Target, UPF0122 protein QP433_04025 from Facklamia hominis: MTLEKTVYMNKLLSFYQDLLTEKQQAIMRDYYEEDYSLAEISQNQGISRQGVHDHVRRSEQALLELESVLHLAQKSDQRLANYRHLESIIDRPTEASHLLKQLIQEEMNL

Starting binder, a minibinder: MTREELLAEFRRVVRENPRPAYSRVLARWLERRGIDVDEIIAALLEDYPPEARAEFLRRLREAGAKTAQEVLKVYATFSPEYEVRAARR

Computed backbone of the complex, before any changes:
């Protein structure tokens, strides 16, 4: 599993995981956050390896469909890029630069 | 995947995804593959000029950052050009 996919799926989980069932959330965190194998997850969650694989695949599809409609991850990335660009233009401390720093911090916590 | 390939992928992904929220995931992925914190620091600094390297290391000491996750959190908020300029003031 590539690091790029791992990071991307964790990004989608940060926006959408509450729309998955609690069981799906637990399996996806084991798979994408903890980087456990299917065998390890099967043992941790008490279901077959095939059941783990099916849950991961369905949850992946659900996350991709949600992002294809709502674009929350994409919009967040665009906002952060815009904020950082604006920050690079401001050359001295102002009330605007202070607020911008707060906006950047807030977006980075998503 | 070779160690060099792992570190190259890590550098590319972290540059493209510079958020503190990913620090735990990145650290865990590297840990599972046997990459230690000194290798992570070296990989992050590879593209930094000397002044930025010195300032980043100072920020790590100031934060008491000892784990991969803590190092990656500092990196995610560190802008080499801005931080060097601010330090000179």
């Amino acid at each position: 599993m590539t690091l790029e996919k791992t990071v991307y799926m964790n990004k989608l989980l940060s926006f959408y995981q509450d729309l998955l069932t609690e069981k799906q959330q637990a399996i996806m965190r084991d798979y994408y956050e903890e980087d456990y194998s299917l065998a390890e997850i099967s043992q941790n969650q008490g279901i077959s390896r095939q059941g783990v694989h099916d849950h991961v695949r369905r949850s992946e599809q659900a996350l991709l469909e949600l992002e294809s409609v709502l674009h929350l991850a994409q919009k967040s990335d665009q906002r952060l890029a815009n904020y950082r660009h604006l920050e690079s233009i401001i050359d001295r401390p102002t009330e605007a630069s202070h607020l911008l720093k707060q906006l950047i911090q807030e977006e980075m916590n998503l | 995947m070779t160690r060099e390939e792992l570190l190259a992928e890590f550098r590319r992904v972290v540059r493209e995804n510079p958020r503190p929220a990913y620090s735990r995931v990145l650290a865990r992925w590297l840990e599972r593959r046997g990459i230690d914190v000194d290798e992570i620091i070296a990989a992050l600094l590879e593209d930094y000029p000397p002044e930025a390297r010195a300032e980043f290391l100072r920020r790590l000491r100031e934060a008491g950052a000892k784990t991969a996750q803590e190092v990656l959190k500092v990196y995610a908020t560190f802008s080499p050009e801005y931080e060097v300029r601010a330090a000179r003031r």

Nothing here is measured: all structures and all effects on binding are computed predictions.

## Mutant 1: P80G

Put simply, P80G is predicted to make the binder hold the target more tightly. Pro80, in the binder's fifth helix, has no steady target contact, and Gly80 only grazes target Arg84. The gains lie elsewhere: binder Val84 now packs on target Glu87 and Ser88, and binder Arg19 on target Ser76. Proline constrains the backbone and lacks an amide hydrogen, so removing it may let this helix settle against the target. This mutant becomes the template, the design on which further mutations are made.

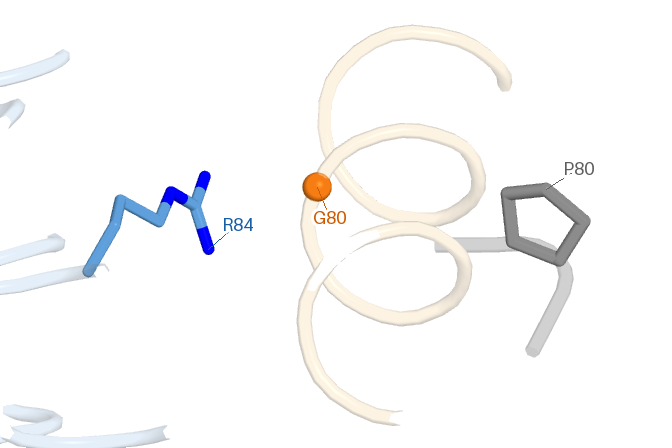
P80G beside target Arg84, with the old binder laid onto the new pose, the old side chain in gray, the new residue in orange and the target in blue. Throughout, dashed lines are the polar contacts of just the one model drawn; the text goes by what most predictions agree on, which may be fewer bonds.

## Mutant 2: E83A

Carrying E83A, the binder is expected to bind about as well as the template. Neither glutamate nor alanine at this fifth-helix position keeps contact with the target. Binder Arg19 stops packing on target Ser76, at no evident cost. The template stays.

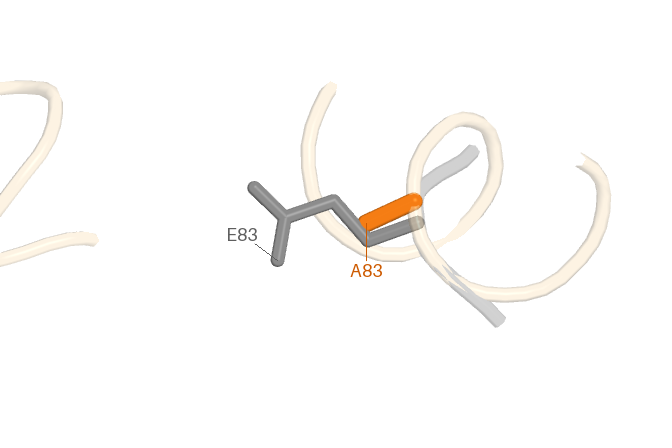
E83A, with no target residue near enough to draw.

## Mutant 3: E9L and V25Q

Modeled here are E9L and V25Q, which together appear to impair binding severely. In the binder's first helix, Glu9 packs on target Leu3 and hydrogen-bonds to its backbone. Leucine keeps the packing, but its side chain cannot make that bond. In the second helix, Gln25 packs on target Asn10 as valine does, and also on Glu33, while binder Arg19 leaves target Leu80. The lost hydrogen bond is a plausible cause, though either mutation could be responsible. Neither is kept.

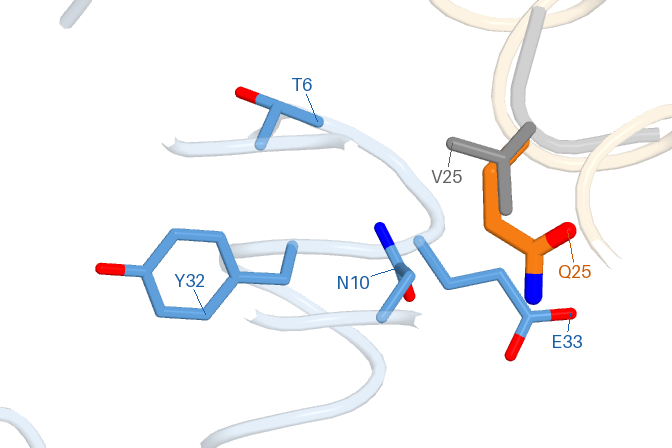
V25Q with target Thr6, Asn10, Tyr32 and Glu33.

## Mutant 4: E9M and V13M

In short, E9M with V13M gives a much weaker predicted hold on the target. Met9 loses the backbone hydrogen bond and only brushes target Leu3. A turn along the first helix, Met13 covers the same target residues as valine: Leu3, Glu4 and Val7. Binder Glu16 is no longer close to the like charge of target Glu4, but any relief is evidently insufficient. The loss may come from loosening position 9 or crowding position 13, and both mutations are dropped.

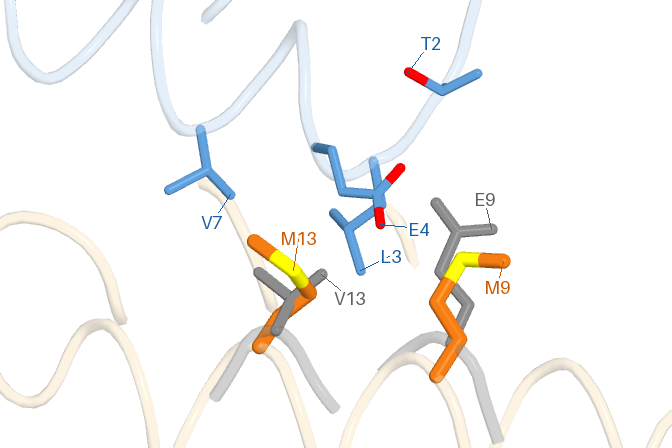
V13M and E9M with target Thr2, Leu3, Glu4 and Val7.

## Mutant 5: G80S

With G80S, the binder is essentially unchanged in predicted binding. Serine hydrogen-bonds to target Arg84, which glycine only grazes, while binder Arg19 and Val84 lose their packing on target Ser76 and Ser88, respectively. Since glycine and serine do about equally well, the earlier gain probably owes more to removing proline than to glycine itself. The template keeps Gly80.

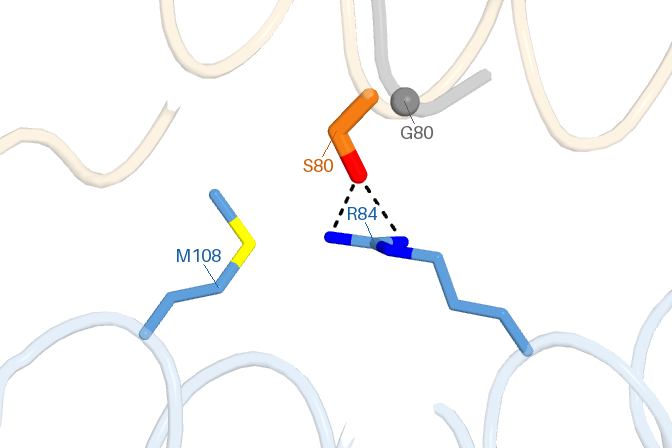
G80S with target Arg84 and Met108.

## Mutant 6: E9Q and R33Y

This model combines E9Q and R33Y, and binding appears to suffer greatly. Gln9 preserves both the packing and the backbone hydrogen bond at target Leu3. Tyr33, in the second helix, gives up arginine's salt bridge to target Asp35 and finds no steady partner. Nearby, binder Arg28 and Arg32 lose hydrogen bonds to the backbone of target Glu34 and Asp35, although Arg32 gains a salt bridge to Asp35. The disturbance along this acidic stretch points to R33Y, but removing the charge at position 9 may also matter. The template is retained.

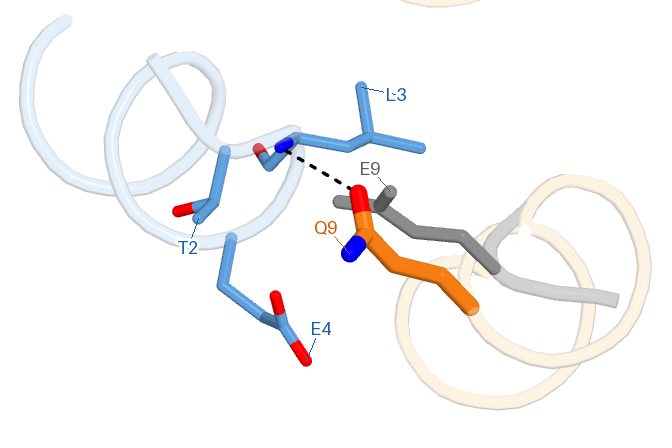
E9Q with target Thr2, Leu3 and Glu4.

## Mutant 7: R28P and R33P

Put simply, R28P and R33P are predicted to leave the binder far less able to stick. In the template, Arg28 packs on target Glu34, forms a salt bridge with it and hydrogen-bonds to its backbone, while Arg33 pairs with target Asp35. The mutant cannot be placed on the target with confidence, so its contacts are unknown. The prolines remove positive charges facing an acidic surface and probably distort the second helix too. Both are discarded.

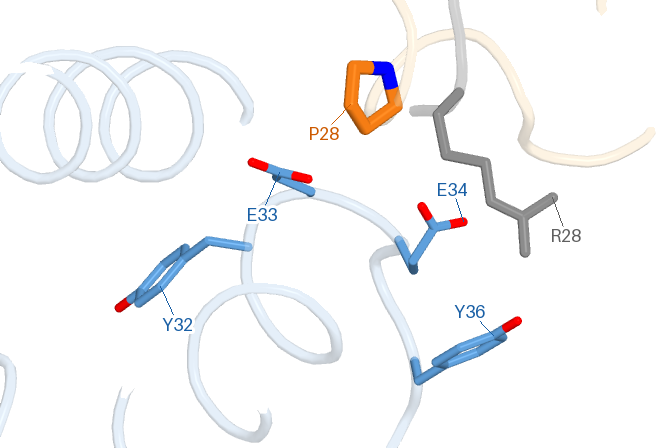
R28P near target Tyr32, Glu33, Glu34 and Tyr36, with the mutant laid onto the template's pose.

## Mutant 8: A21M and R28D

Carrying A21M and R28D, the binder falls far below the template in computed binding. Both sit in the second helix. Met21 packs on target Leu110, where alanine only skims Met108 and Leu110. Asp28 loses all of arginine's contacts with target Glu34 and puts a negative charge near an acidic patch. That reversal is the likelier cause, though it is not tested alone. New hydrogen bonds from binder Glu9 to the backbone of target Glu4, and from binder Asn17 to target Lys11, do not compensate. The template stands.

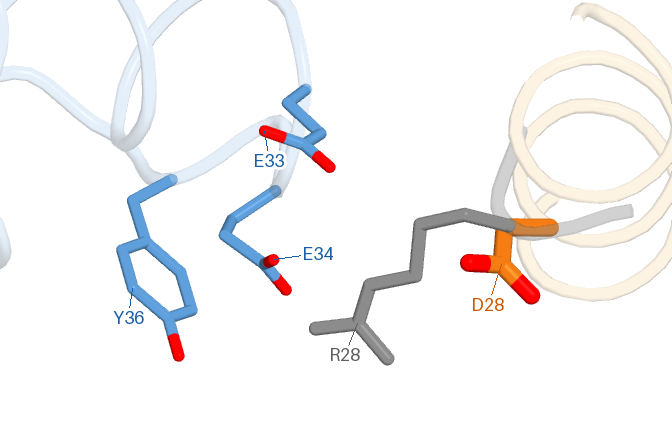
R28D with target Glu33, Glu34 and Tyr36.

## Mutant 9: A21S and T77Y

The mutations modeled here are A21S and T77Y, and they appear to enhance binding. Where Ala21 makes only glancing contact, serine hydrogen-bonds to the backbone of target Met108 and Leu110. In the fifth helix, Thr77 has no steady contact, whereas the larger tyrosine packs on target Met108. Binder Asn17 also gains a hydrogen bond to target Lys11. A small hydroxyl group and an aromatic ring plausibly secure the target's C-terminal end together, but their shares cannot be separated. This mutant is the new template.

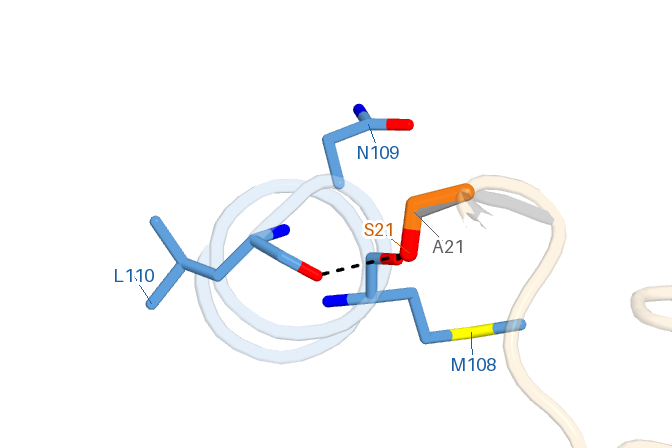
A21S with target Met108, Asn109 and Leu110.

## Mutant 10: P20L and A76D

In plain terms, P20L with A76D should, by prediction, bind far more weakly. Pro20, at the start of the second helix, packs on target Met108, which leucine hardly reaches. Asp76, in the fifth helix, touches Met108 as lightly as alanine does, but brings a charge beside that nonpolar side chain. Binder Ser21 gains packing on Met108, yet binder Val13 and Asn17 come away from target Val7, and Asn17 from Lys11. These distant losses suggest a shift in how the binder sits. Neither mutation is carried forward.

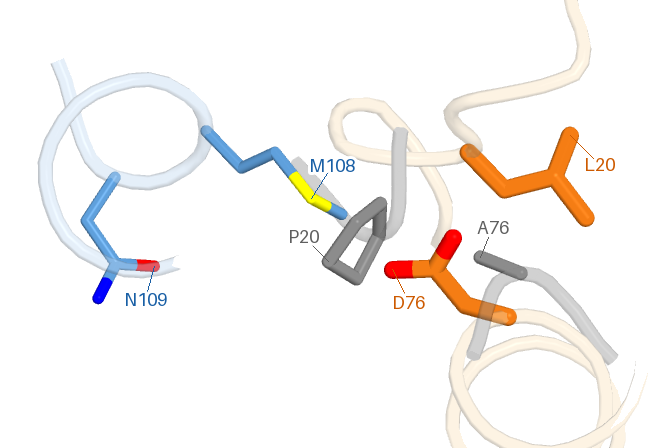
P20L and A76D with target Met108 and Asn109.

## Mutant 11: R19N and S21V

With R19N and S21V, the binder is greatly impaired in modeled binding. From the loop between the first and second helices, Arg19 hydrogen-bonds to target Ser76 and the backbone of Glu107, forms a salt bridge with Asp77, and packs on Leu80 and Met108. The shorter, neutral asparagine keeps only the Met108 packing. Val21 has no hydroxyl and loses serine's backbone hydrogen bonds. Binder Tyr77 moves from target Met108 to Leu110, and binder Val84 leaves target Arg84 and Ser88. Both mutations remove polar anchors, so both may contribute. The template stays.

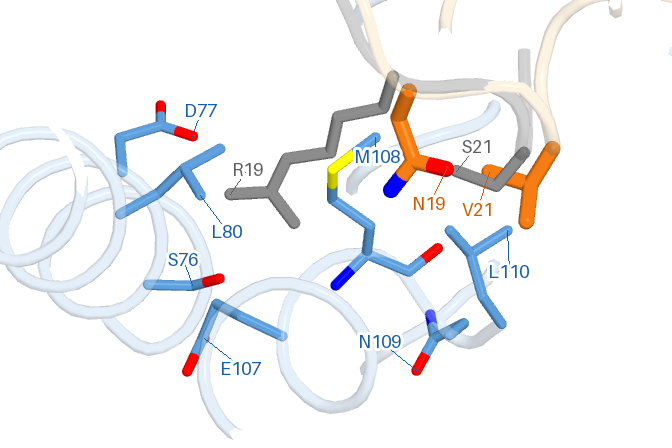
R19N and S21V with target Ser76, Asp77, Leu80 and Glu107 through Leu110.

## Mutant 12: I40V and F56L

Here the model carries I40V and F56L, which appear to leave binding about the same. These positions, in the third and fourth helices, have no steady target contact before or after. The hydrogen bond from binder Asn17 to target Lys11 disappears, suggesting that it contributes little. The mutations are not adopted.

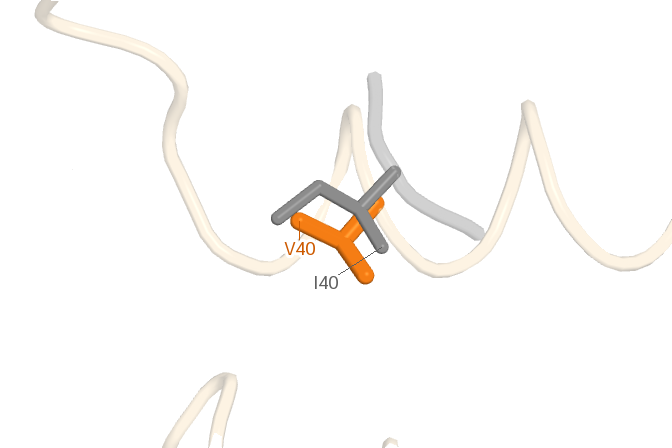
I40V, with no target residue close enough to show.

## Mutant 13: R24Y

Put simply, R24Y is predicted to make the binder stick about as before. Arg24, in the second helix, forms a salt bridge with target Glu34. Tyrosine instead hydrogen-bonds to Glu34 and packs on both it and Glu33. The exchange seems even, so this position apparently need not be charged. The template keeps arginine.

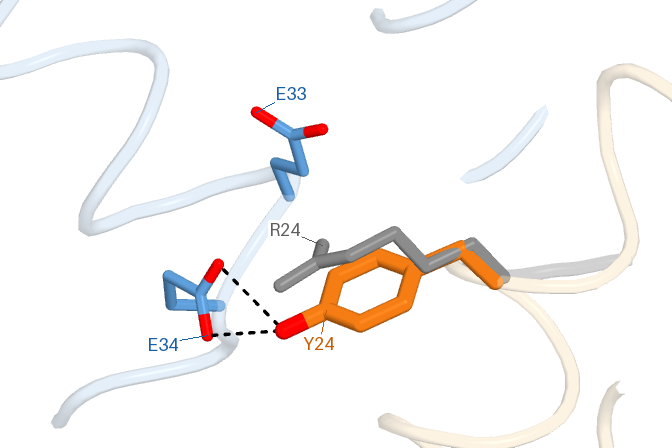
R24Y with target Glu33 and Glu34.

## Mutant 14: R15K

Carrying R15K, the binder roughly matches the template in expected binding. The mutation conserves charge at a first-helix position where neither residue steadily touches the target. Binder Asn17 again loses its bond to target Lys11 without apparent penalty. The template is unchanged.

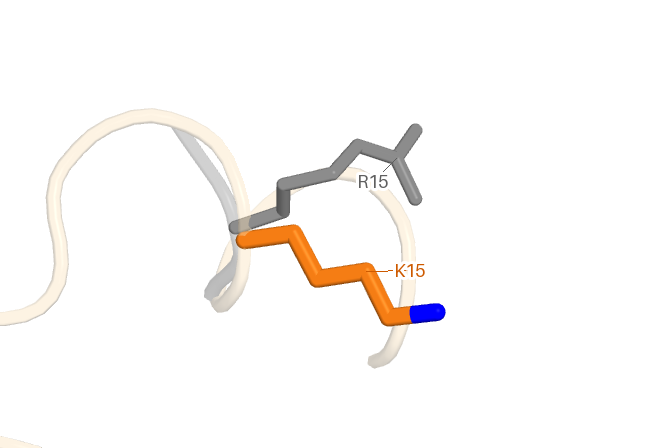
R15K, with no target residue within drawing range.

## Mutant 15: L26D and Y77D

Modeled in this case are L26D and Y77D, and they appear to weaken binding. Leu26, in the second helix, packs on target Leu3, and binder Tyr77 on target Met108. The aspartates only graze these partners and nearby residues. Binder Arg19 loses contact with target Leu80 and the Ser76 backbone, and binder Val25 with target Glu33, although binder Arg33 gains a hydrogen bond to the backbone of target Met1. Short, charged side chains are probably poor substitutes against these nonpolar surfaces, but the cost of each is unresolved. Both are dropped.

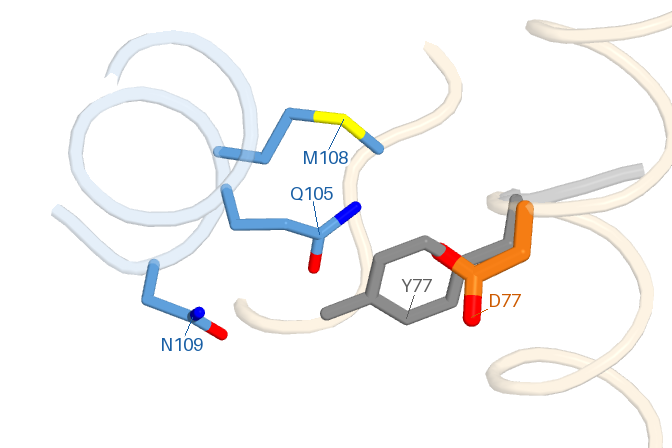
Y77D with target Gln105, Met108 and Asn109.

## Mutant 16: A8R

In short, A8R leaves the predicted grip much as it is. Neither alanine nor the long arginine makes steady target contact from this first-helix position, so the added charge seems to find no partner. The template stays.

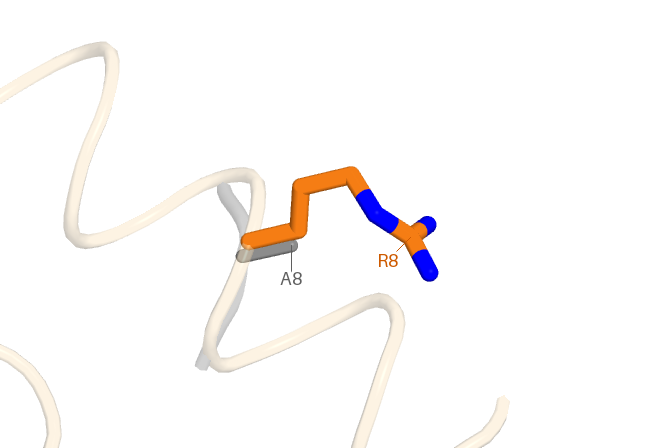
A8R, with no target residue near enough to appear.

## Mutant 17: V84R

With V84R, the binder is impaired in computed binding relative to the template. Binder Val84, in the fifth helix, packs on target Arg84, Glu87 and Ser88. Arginine keeps only Glu87, adding a salt bridge to it, and binder Asn17 loses its bond to target Lys11. The new ion pair apparently does not repay the lost packing, and the target's own Arg84 may repel the added charge. Valine is kept.

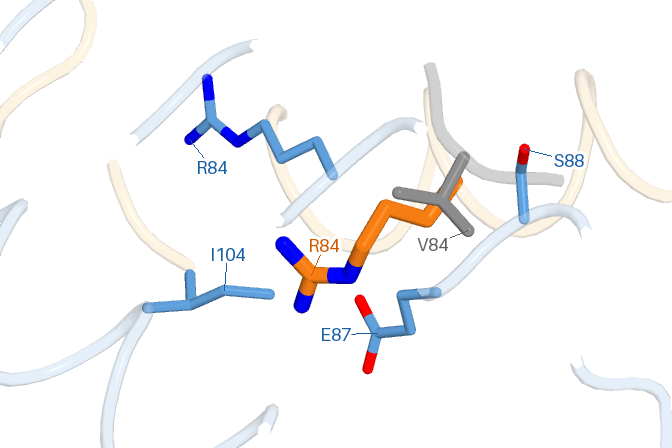
Binder mutation V84R with target Arg84, Glu87, Ser88 and Ile104.

## Mutant 18: R33K

This model carries R33K, which appears to reduce binding. Lysine keeps the positive charge but loses the salt bridge to target Asp35 and has no other steady contact. Binder Arg32 forms a salt bridge with Asp35, without making up the loss. Arginine's longer reach and broad guanidinium group probably matter here, consistent with tyrosine also missing this contact. The template keeps Arg33.

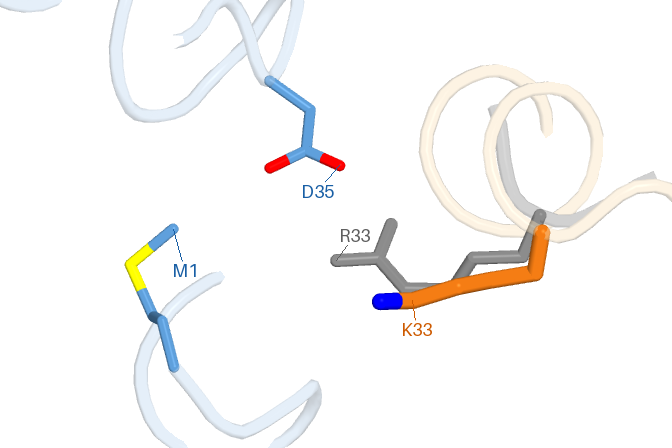
R33K with target Met1 and Asp35.

## The resulting design

The best design overall is mutant 9, which carries P80G, A21S and T77Y. It is predicted to bind far better than the starting binder, and its interface is modeled with confidence.

Final sequence: MTREELLAEFRRVVRENPRPSYSRVLARWLERRGIDVDEIIAALLEDYPPEARAEFLRRLREAGAKTAQEVLKVYAYFSGEYEVRAARR

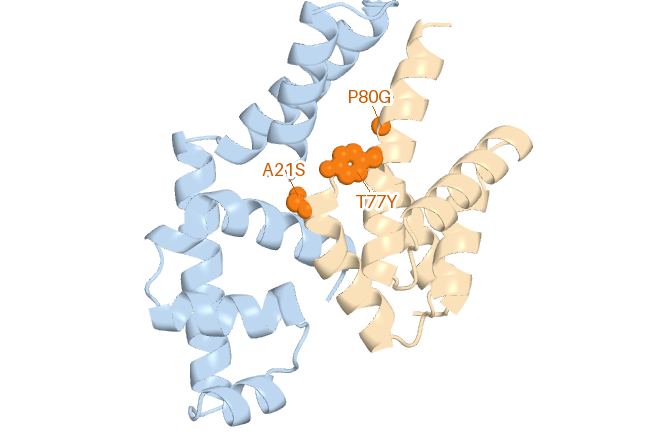
The final complex, with the target in pale blue, the binder in pale orange and the side chains that differ from the start as orange spheres.

## What this target wants

At the target's N-terminal end, the predictions favor nonpolar cover for Leu3 and Val7, supplied by binder Phe10, Val13, Tyr22, Leu26 and Trp29, with Glu9 hydrogen-bonding to the backbone. Every replacement of Glu9 fares badly, though always alongside another mutation.

Along target Glu34, Asp35 and Glu40, the models favor arginines at binder positions 28, 32 and 33. Even lysine falls short at 33, whereas position 24 accepts tyrosine.

Toward the target's C-terminal end, the favored design uses the long, positive Arg19 to reach target Ser76, Asp77 and Glu107. It sets Pro20 and an aromatic residue at 77 against target Met108, and a small hydrogen-bond donor at 21 against the neighboring backbone. Position 80 does best with glycine or serine, and position 84 prefers compact valine to arginine.

The predictions argue against proline at 80 or within the second helix's arginine-rich stretch, against aspartate facing the acidic patch or the nonpolar contacts, and against giving up packing merely to add a salt bridge. The mutations tried at positions 8, 15, 40, 56 and 83, which lack steady target contact, bring no predicted gain.